# Side-chain preferences of a nanobody against an antitoxin

The target is the antitoxin Xre/MbcA/ParS-like toxin-binding domain-containing protein from Comamonadaceae.

Target sequence: MTRDIYVSAAEAAALLREGQQYRHDRLRAADMITVEEAGLIMGVDDSTIAAWIVAGKCIGLGDPDGAMKLPRWQFEPSAWSSIQRIGRSLGTRDCWQIFDFLETPASALGGLTPRVALEQGMPVQRVLAAATAYAH

Starting nanobody, numbered sequentially along the chain: QVQLVESGGGLVQPGGRLRLSCAASGFTGKIFHMQWYRQSPGTERELVAAIYTRTGRTDYGDSVKGRFTISRDNAKTTVYLEMNSLKPEDTATYYCSASDEDDQYWGRGTQVTVSS

Backbone model:
């Protein structure tokens, strides 16, 4: 056996609750905006924002109890042009996976998160390389 | 073919002013951001100013806030950067950039040198 088979049901349930609590809390942060607010920032209607999420051009995070939430920073120039390419390099369209990558510190980026790396002007190719490595 | 053409760079004394222009052409889709970036030798490219073209919202880098103003001609896809109270540390190549739904495009840059 190359894996730990003795994780208890109580430990597994606690880990699941921690993950659910993290997502719940994250969606209520001040940088999470509605589809309507995103449309006001970008000058488009709600249906355009919805289409962008489906196409992987921006991140929309579903809340089981409420409306879609979107990270505001993705609509800033430093991030906007990169979101779709990052999803492609990660090999996923799962918005939570893309979001988690963007907010997780990476040694390949000198300990910066990919979000902060983009904000600081790091060449997008370094972030794309980090995304490819993350997916393996 | 998408083109961004910067103009207005040059040599100016500290405390001086310059106005940069960027003419955009060849876009087939909607443009959502137009920006000015700058880069000095040995440094990373940094955002100077941005305008959200459909709403008029603007953002500025901390080092230029209060001194630089981004604007655009409402009838055209031309963006401007008014640079006042110029300092030697503003010396850089200034790049125009524009983003549509899918991609970011770059101009070739214009040199700004602030020196006595």
């Amino acid at each position: 056996m190359t894996r730990d088979i003795y994780v208890s049901a109580a430990e597994a349930a606690a880990l699941l609750r921690e993950g659910q609590q993290y997502r719940h809390d994250r969606l209520r942060a001040a940088d999470m905006i509605t589809v309507e607010e995103a449309g006001l920032i970008m000058g488009v209607d709600d249906s355009t924002i919805a289409a962008w999420i489906v196409a992987g051009k921006c991140i929309g995070l579903g809340d089981p109890d409420g409306a879609m939430k979107l990270p505001r920073w993705q609509f800033e120039p430093s991030a906007w042009s990169s979101i779709q390419r990052i999803g492609r390099s990660l090999g996923t369209r799962d918005c939570w996976q893309i979001f988690d990558f963007l907010e997780t510190p990476a040694s390949a980026l000198g300990g910066l998160t990919p979000r902060v790396a983009l904000e600081q002007g790091m060449p997008v190719q370094r972030v794309l390389a980090a995304a490819t490595a993350y997916a393996h | 073919q998408v083109q961004l053409v910067e103009s207005g760079g040059g040599l100016v004394q500290p405390g001086g002013r310059l106005r940069l222009s960027c003419a955009a052409s060849g876009f087939t889709g909607k443009i959502f951001h137009m920006q000015w970036y700058r880069q000095s030798p040995g440094t990373e490219r940094e955002l100077v100013a941005a305008i959200y073209t459909r709403t008029g919202r603007t953002d500025y880098g901390d080092s230029v806030k209060g001194r630089f103003t981004i604007s655009r001609d409402n009838a055209k896809t031309t963006v401007y950067l008014e640079m006042n109270s110029l300092k030697p540390e503003d010396t850089a190549t200034y790049y125009c950039s524009a983003s549509d739904e899918d991609d970011q495009y770059w101009g070739r840059g214009t040199q700004v040198t602030v020196s006595s």

Nothing here rests on measurement, as all structures and outcomes are computed predictions.

## CDR1 and the neighbouring loops

The first variant swaps binder H to M at position 33 and D to Y at position 103, and the predicted effect on binding is favorable. H33 lies against target M42, P77 and W80 and hydrogen-bonds to the F75 backbone. M33 gives up that bond but extends the packing to target F75 and E76, while binder Y52 now bonds to the F75 backbone. Position 103 only grazes target S81, before and after. A flexible, nonpolar methionine plausibly suits this largely hydrophobic patch, although neither swap is tested alone. Both enter the baseline, the best design so far.

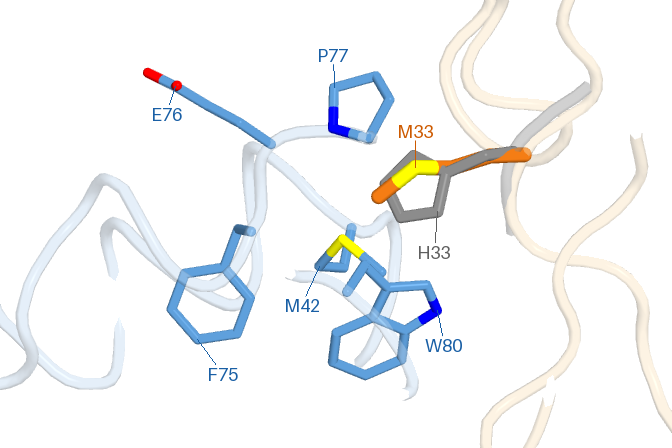
H to M at position 33, with the old side chain gray, the new one orange, and target M42, F75, E76, P77 and W80 blue. These views use one predicted model apiece and draw its polar contacts as dashes; the text counts only contacts that most of the models share.

It would seem that M to L at position 33, with Y to D at position 103, leaves predicted affinity far lower. The model cannot place this variant reliably. Branched leucine may fail to follow the target surface from M42 to W80 as methionine does, but the reversion at 103 may also contribute.

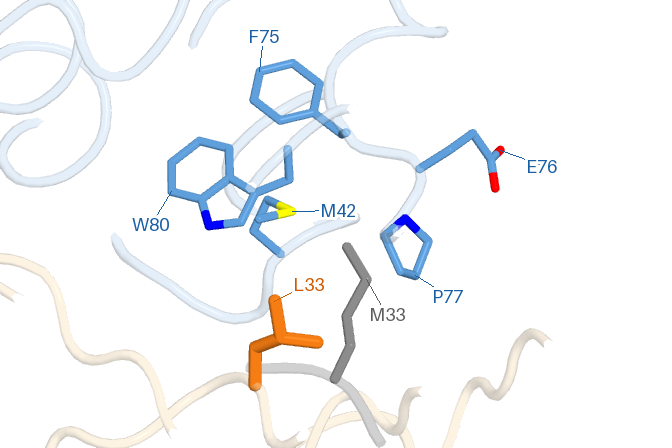
M to L at position 33, beside target M42, F75, E76, P77 and W80.

The model says that Y to W at position 52 and E to K at position 101 greatly weaken the interface, and it finds no dependable binding mode. In the baseline, binder Y52 rests on target I41 and M42, while binder E101 hydrogen-bonds to target W52 and forms a salt bridge with target K57. Lysine would face a like charge there, and tryptophan may be too bulky for the tyrosine's site.

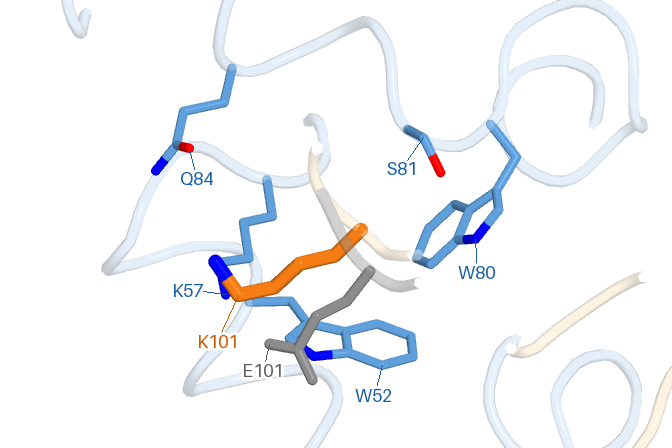
E to K at position 101, overlaid on the earlier pose near target W52, K57 and W80.

The computed effect of F to W at position 32 and M to E at position 33 on binding is strongly detrimental. No trustworthy complex emerges. Tryptophan could crowd the site that binder F32 occupies against target M42, V44 and W52, and glutamate would bring a negative charge beside target E76.

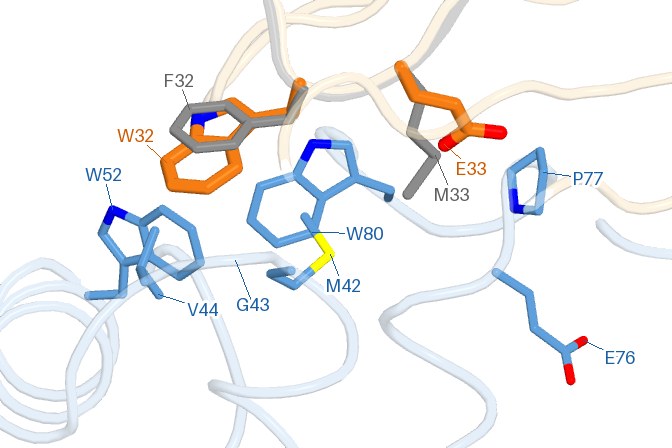
F to W at position 32 and M to E at position 33, overlaid on the earlier pose near target M42, W52, E76 and W80.

## The surface around target W80 and K57

Swapping S to F at position 99 and Y to D at position 103 appears to leave modelled affinity much lower. Binder S99 only brushes target W80 and S81, whereas F99 packs against W80. Position 103 trades a marginal contact with target S81 for one with K57. Although some contacts appear elsewhere, binder M33 loses target M42 and E76, and binder R54 loses target V44. The added ring may therefore disturb a better fit nearby.

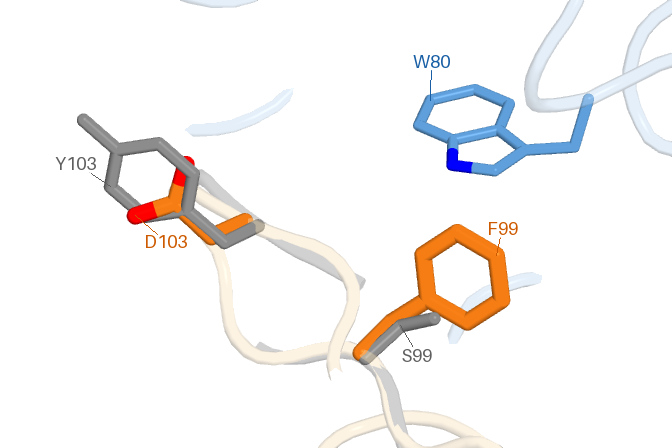
S to F at position 99 and Y to D at position 103, with target W80 and the old binder overlaid on the new pose.

According to the model, F to Y at position 32 and D to N at position 102 weaken the interface. Y32 retains the packing against target M42, V44 and W52. Neutral N102 still touches target K57 but cannot keep the salt bridge, and binder E101 loses its hydrogen bond to target W52. The missing charge is a plausible cause, though the added hydroxyl is not excluded.

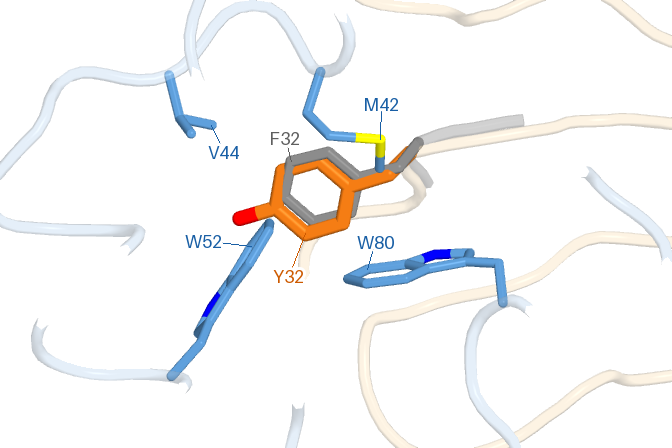
F to Y at position 32, beside target M42, V44, W52 and W80.

For F to I at position 32 with D to Y at position 100, the predicted effect on binding is severely detrimental, and the binder's placement is uncertain. Isoleucine removes the flat ring next to target W52. Binder D100 has a backbone hydrogen bond with target W80, which tyrosine could in principle keep, but its bulk may reshape CDR3.

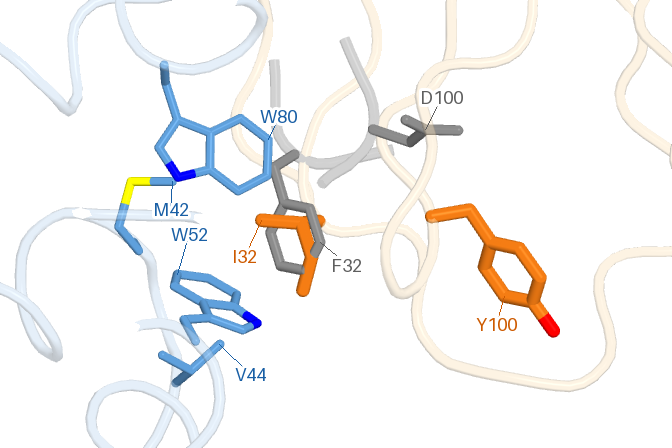
F to I at position 32 and D to Y at position 100, with target M42, V44, W52 and W80.

## The target stretches around M42 and P77

It would seem that F to R at position 32 and R to H at position 54 leave expected affinity far lower. The variant has no reliable structure with the target. Binder R54 ordinarily lies along target G43 and V44 and bonds to the G43 backbone, which histidine may be too short to reach. Arginine at 32 meanwhile brings a long cation to a mostly nonpolar site.

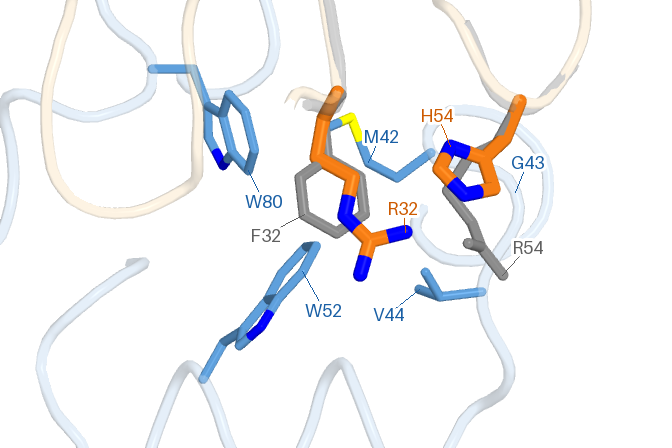
F to R at position 32 and R to H at position 54, with target M42, G43, V44 and W52.

The model indicates that M to L at position 33 and R to K at position 57 weaken the interface. Binder R57 sits near the like charge of target R72, whereas the new lysine forms a salt bridge with target E76 and touches I41 and P77. However, the binder shifts, L33 keeps only target P77 and W80, and binder D100 loses its backbone bond with W80. The new charge pair apparently fails to repay these losses.

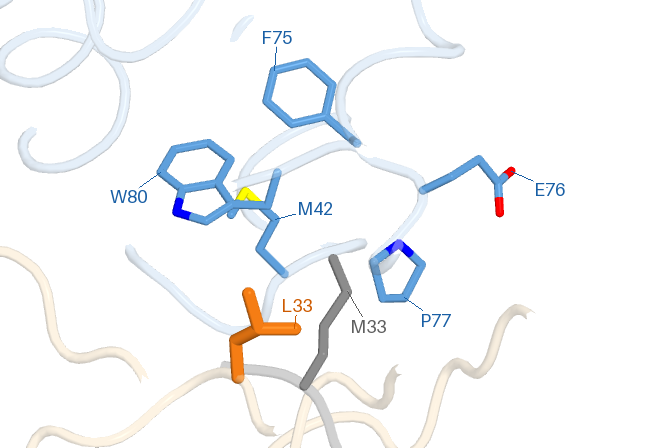
M to L at position 33, among target M42, F75, E76, P77 and W80.

The modelled effect of Y to F at position 52 and D to E at position 102 on binding is strongly detrimental. Both swaps are conservative, yet no convincing complex results. Phenylalanine lacks the hydroxyl that presumably bonds to the target F75 backbone, and the longer glutamate may misalign the salt bridge with target K57.

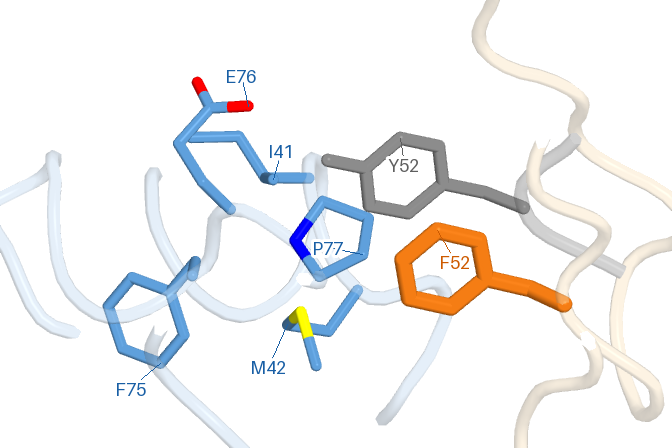
Y to F at position 52, beside target I41, M42, F75, E76 and P77.

## CDR3 and the adjoining contacts

Swapping S to T at position 99 and E to L at position 101 seems to leave predicted affinity much lower. The new contacts cannot be assigned, but leucine can reproduce neither glutamate's salt bridge with target K57 nor its side-chain hydrogen bonding. Threonine also adds a branch close to target W80, which may matter.

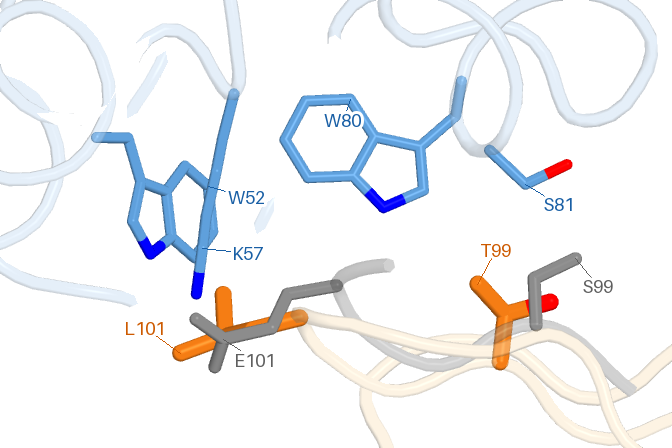
S to T at position 99 and E to L at position 101, with target W52, K57, W80 and S81.

In the model, M to L at position 33 and S to F at position 99 greatly weaken the interface, leaving the binding geometry unresolved. Each swap has already appeared in a poorer variant. Both positions border target W80, so the pair may sacrifice methionine's broad packing while crowding that ring.

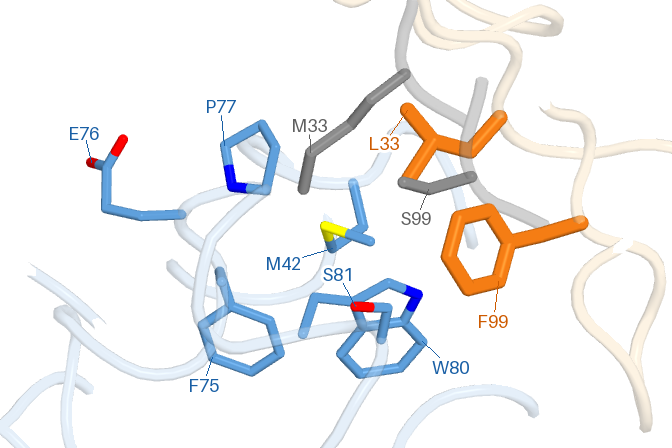
M to L at position 33 and S to F at position 99, with target M42, P77, W80 and S81.

The expected effect of R to W at position 54 and E to I at position 101 on binding is highly detrimental, and the model settles on no clear arrangement. The original residues bond to the target G43 backbone and pair with target K57, respectively. Added hydrophobic bulk is probably a poor substitute for these polar interactions.

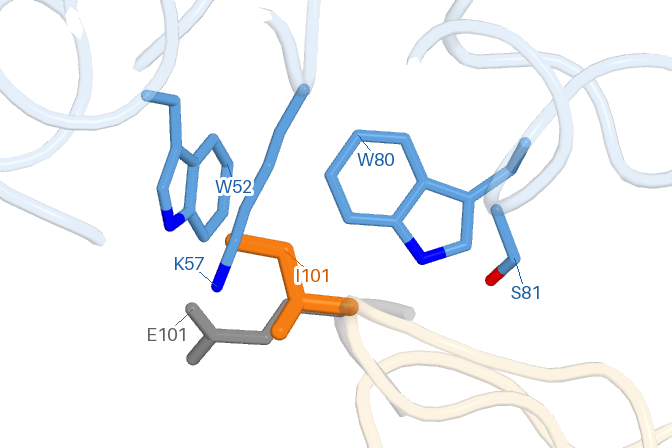
E to I at position 101, overlaid on the earlier pose near target W52, K57, W80 and S81.

## The CDR1 and CDR2 face and its rim

It would seem that F to Y at position 32 and Y to D at position 52 leave computed affinity far lower, with no credible placement of the binder. Aspartate removes the ring that covers target I41 and M42. Since Y32 keeps its packing in an earlier variant, the swap at 52 is the likelier cause.

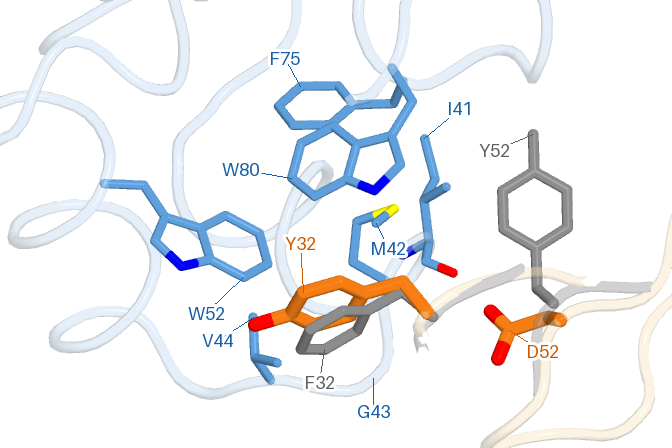
F to Y at position 32 and Y to D at position 52, overlaid on the earlier pose near target I41, M42, W52 and F75.

The model says that F to D at position 32 and A to V at position 50 strengthen the interface. D32 leaves target V44 and W52, keeps M42, and both packs against and hydrogen-bonds to W80. V50 rests on target P77, which alanine scarcely reaches. Binder R54 gains a bond to the target M42 backbone, while binder E101 loses its bond to target W52 but gains contact with W80. An acceptor for the tryptophan NH and fuller packing on the proline may both help, though their shares cannot be separated. Both swaps pass into the baseline.

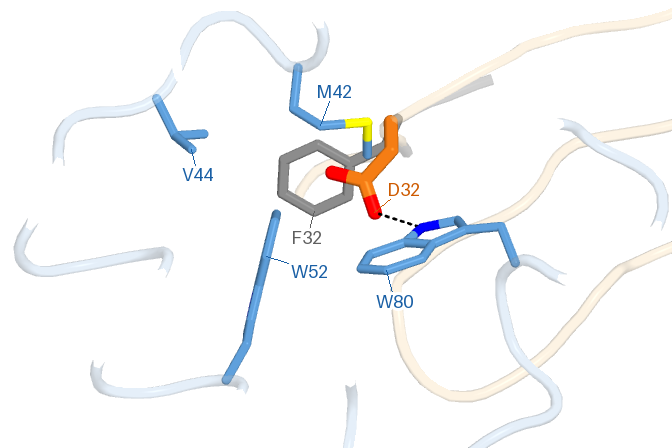
F to D at position 32, beside target M42, V44, W52 and W80.

For T to Y at position 55 with Y to E at position 103, the predicted effect on binding is detrimental. Binder T55 skims target L40 through G43, whereas Y55 packs against G43. E103 keeps the backbone hydrogen bond with target S81 that Y103 makes in the current baseline. These contacts do not explain the decline.

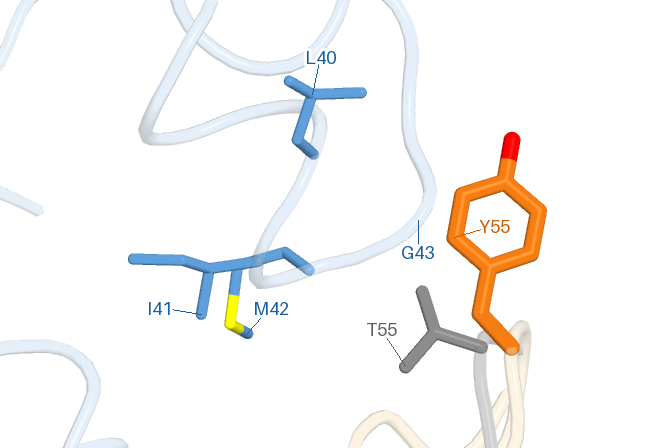
T to Y at position 55, beside target L40, I41, M42 and G43.

Swapping D to F at position 32 and M to L at position 33 appears to leave predicted affinity much lower, and the complex is poorly defined. Phenylalanine cannot supply aspartate's hydrogen bond to target W80. Because earlier baselines accommodate F32 and every variant with L33 fares worse, leucine is suspect, although it is never tested alone.

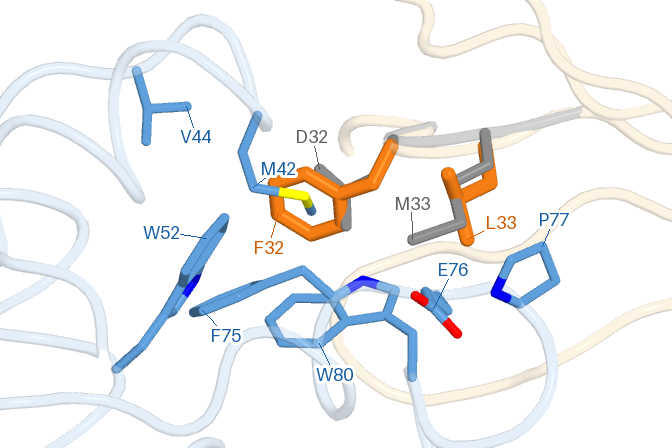
D to F at position 32 and M to L at position 33, overlaid on the earlier pose near target M42, W52, P77 and W80.

## The interface as a whole

The best design carries D32, M33, V50 and Y103, and is predicted to bind far better than the starting nanobody.

Final sequence: QVQLVESGGGLVQPGGRLRLSCAASGFTGKIDMMQWYRQSPGTERELVAVIYTRTGRTDYGDSVKGRFTISRDNAKTTVYLEMNSLKPEDTATYYCSASDEDYQYWGRGTQVTVSS

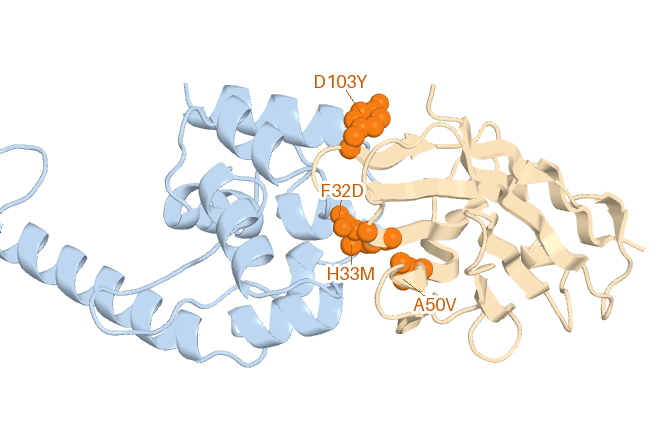
The final complex, with the target pale blue, the binder pale orange and the side chains that differ from the start as orange spheres.

The predictions favor a binder that covers target M42, P77 and W80 with a flexible methionine at 33, a compact nonpolar valine at 50 and a small hydrogen-bond acceptor, aspartate, at 32. In CDR2, they favor tyrosine at 52 and arginine at 54, which combine packing with bonds to the target backbone. In CDR3, acidic E101 and D102 pair with target K57, while binder D100 and Y103 make backbone hydrogen bonds along target W80 and S81.

Because the swaps all come in pairs, the cautions for single positions remain inferences. The predictions disfavor leucine or glutamate at 33, replacing the tyrosines at 52 and 103 or the arginine at 54, adding bulk at 55, 99 or 100, and altering either acid that faces target K57.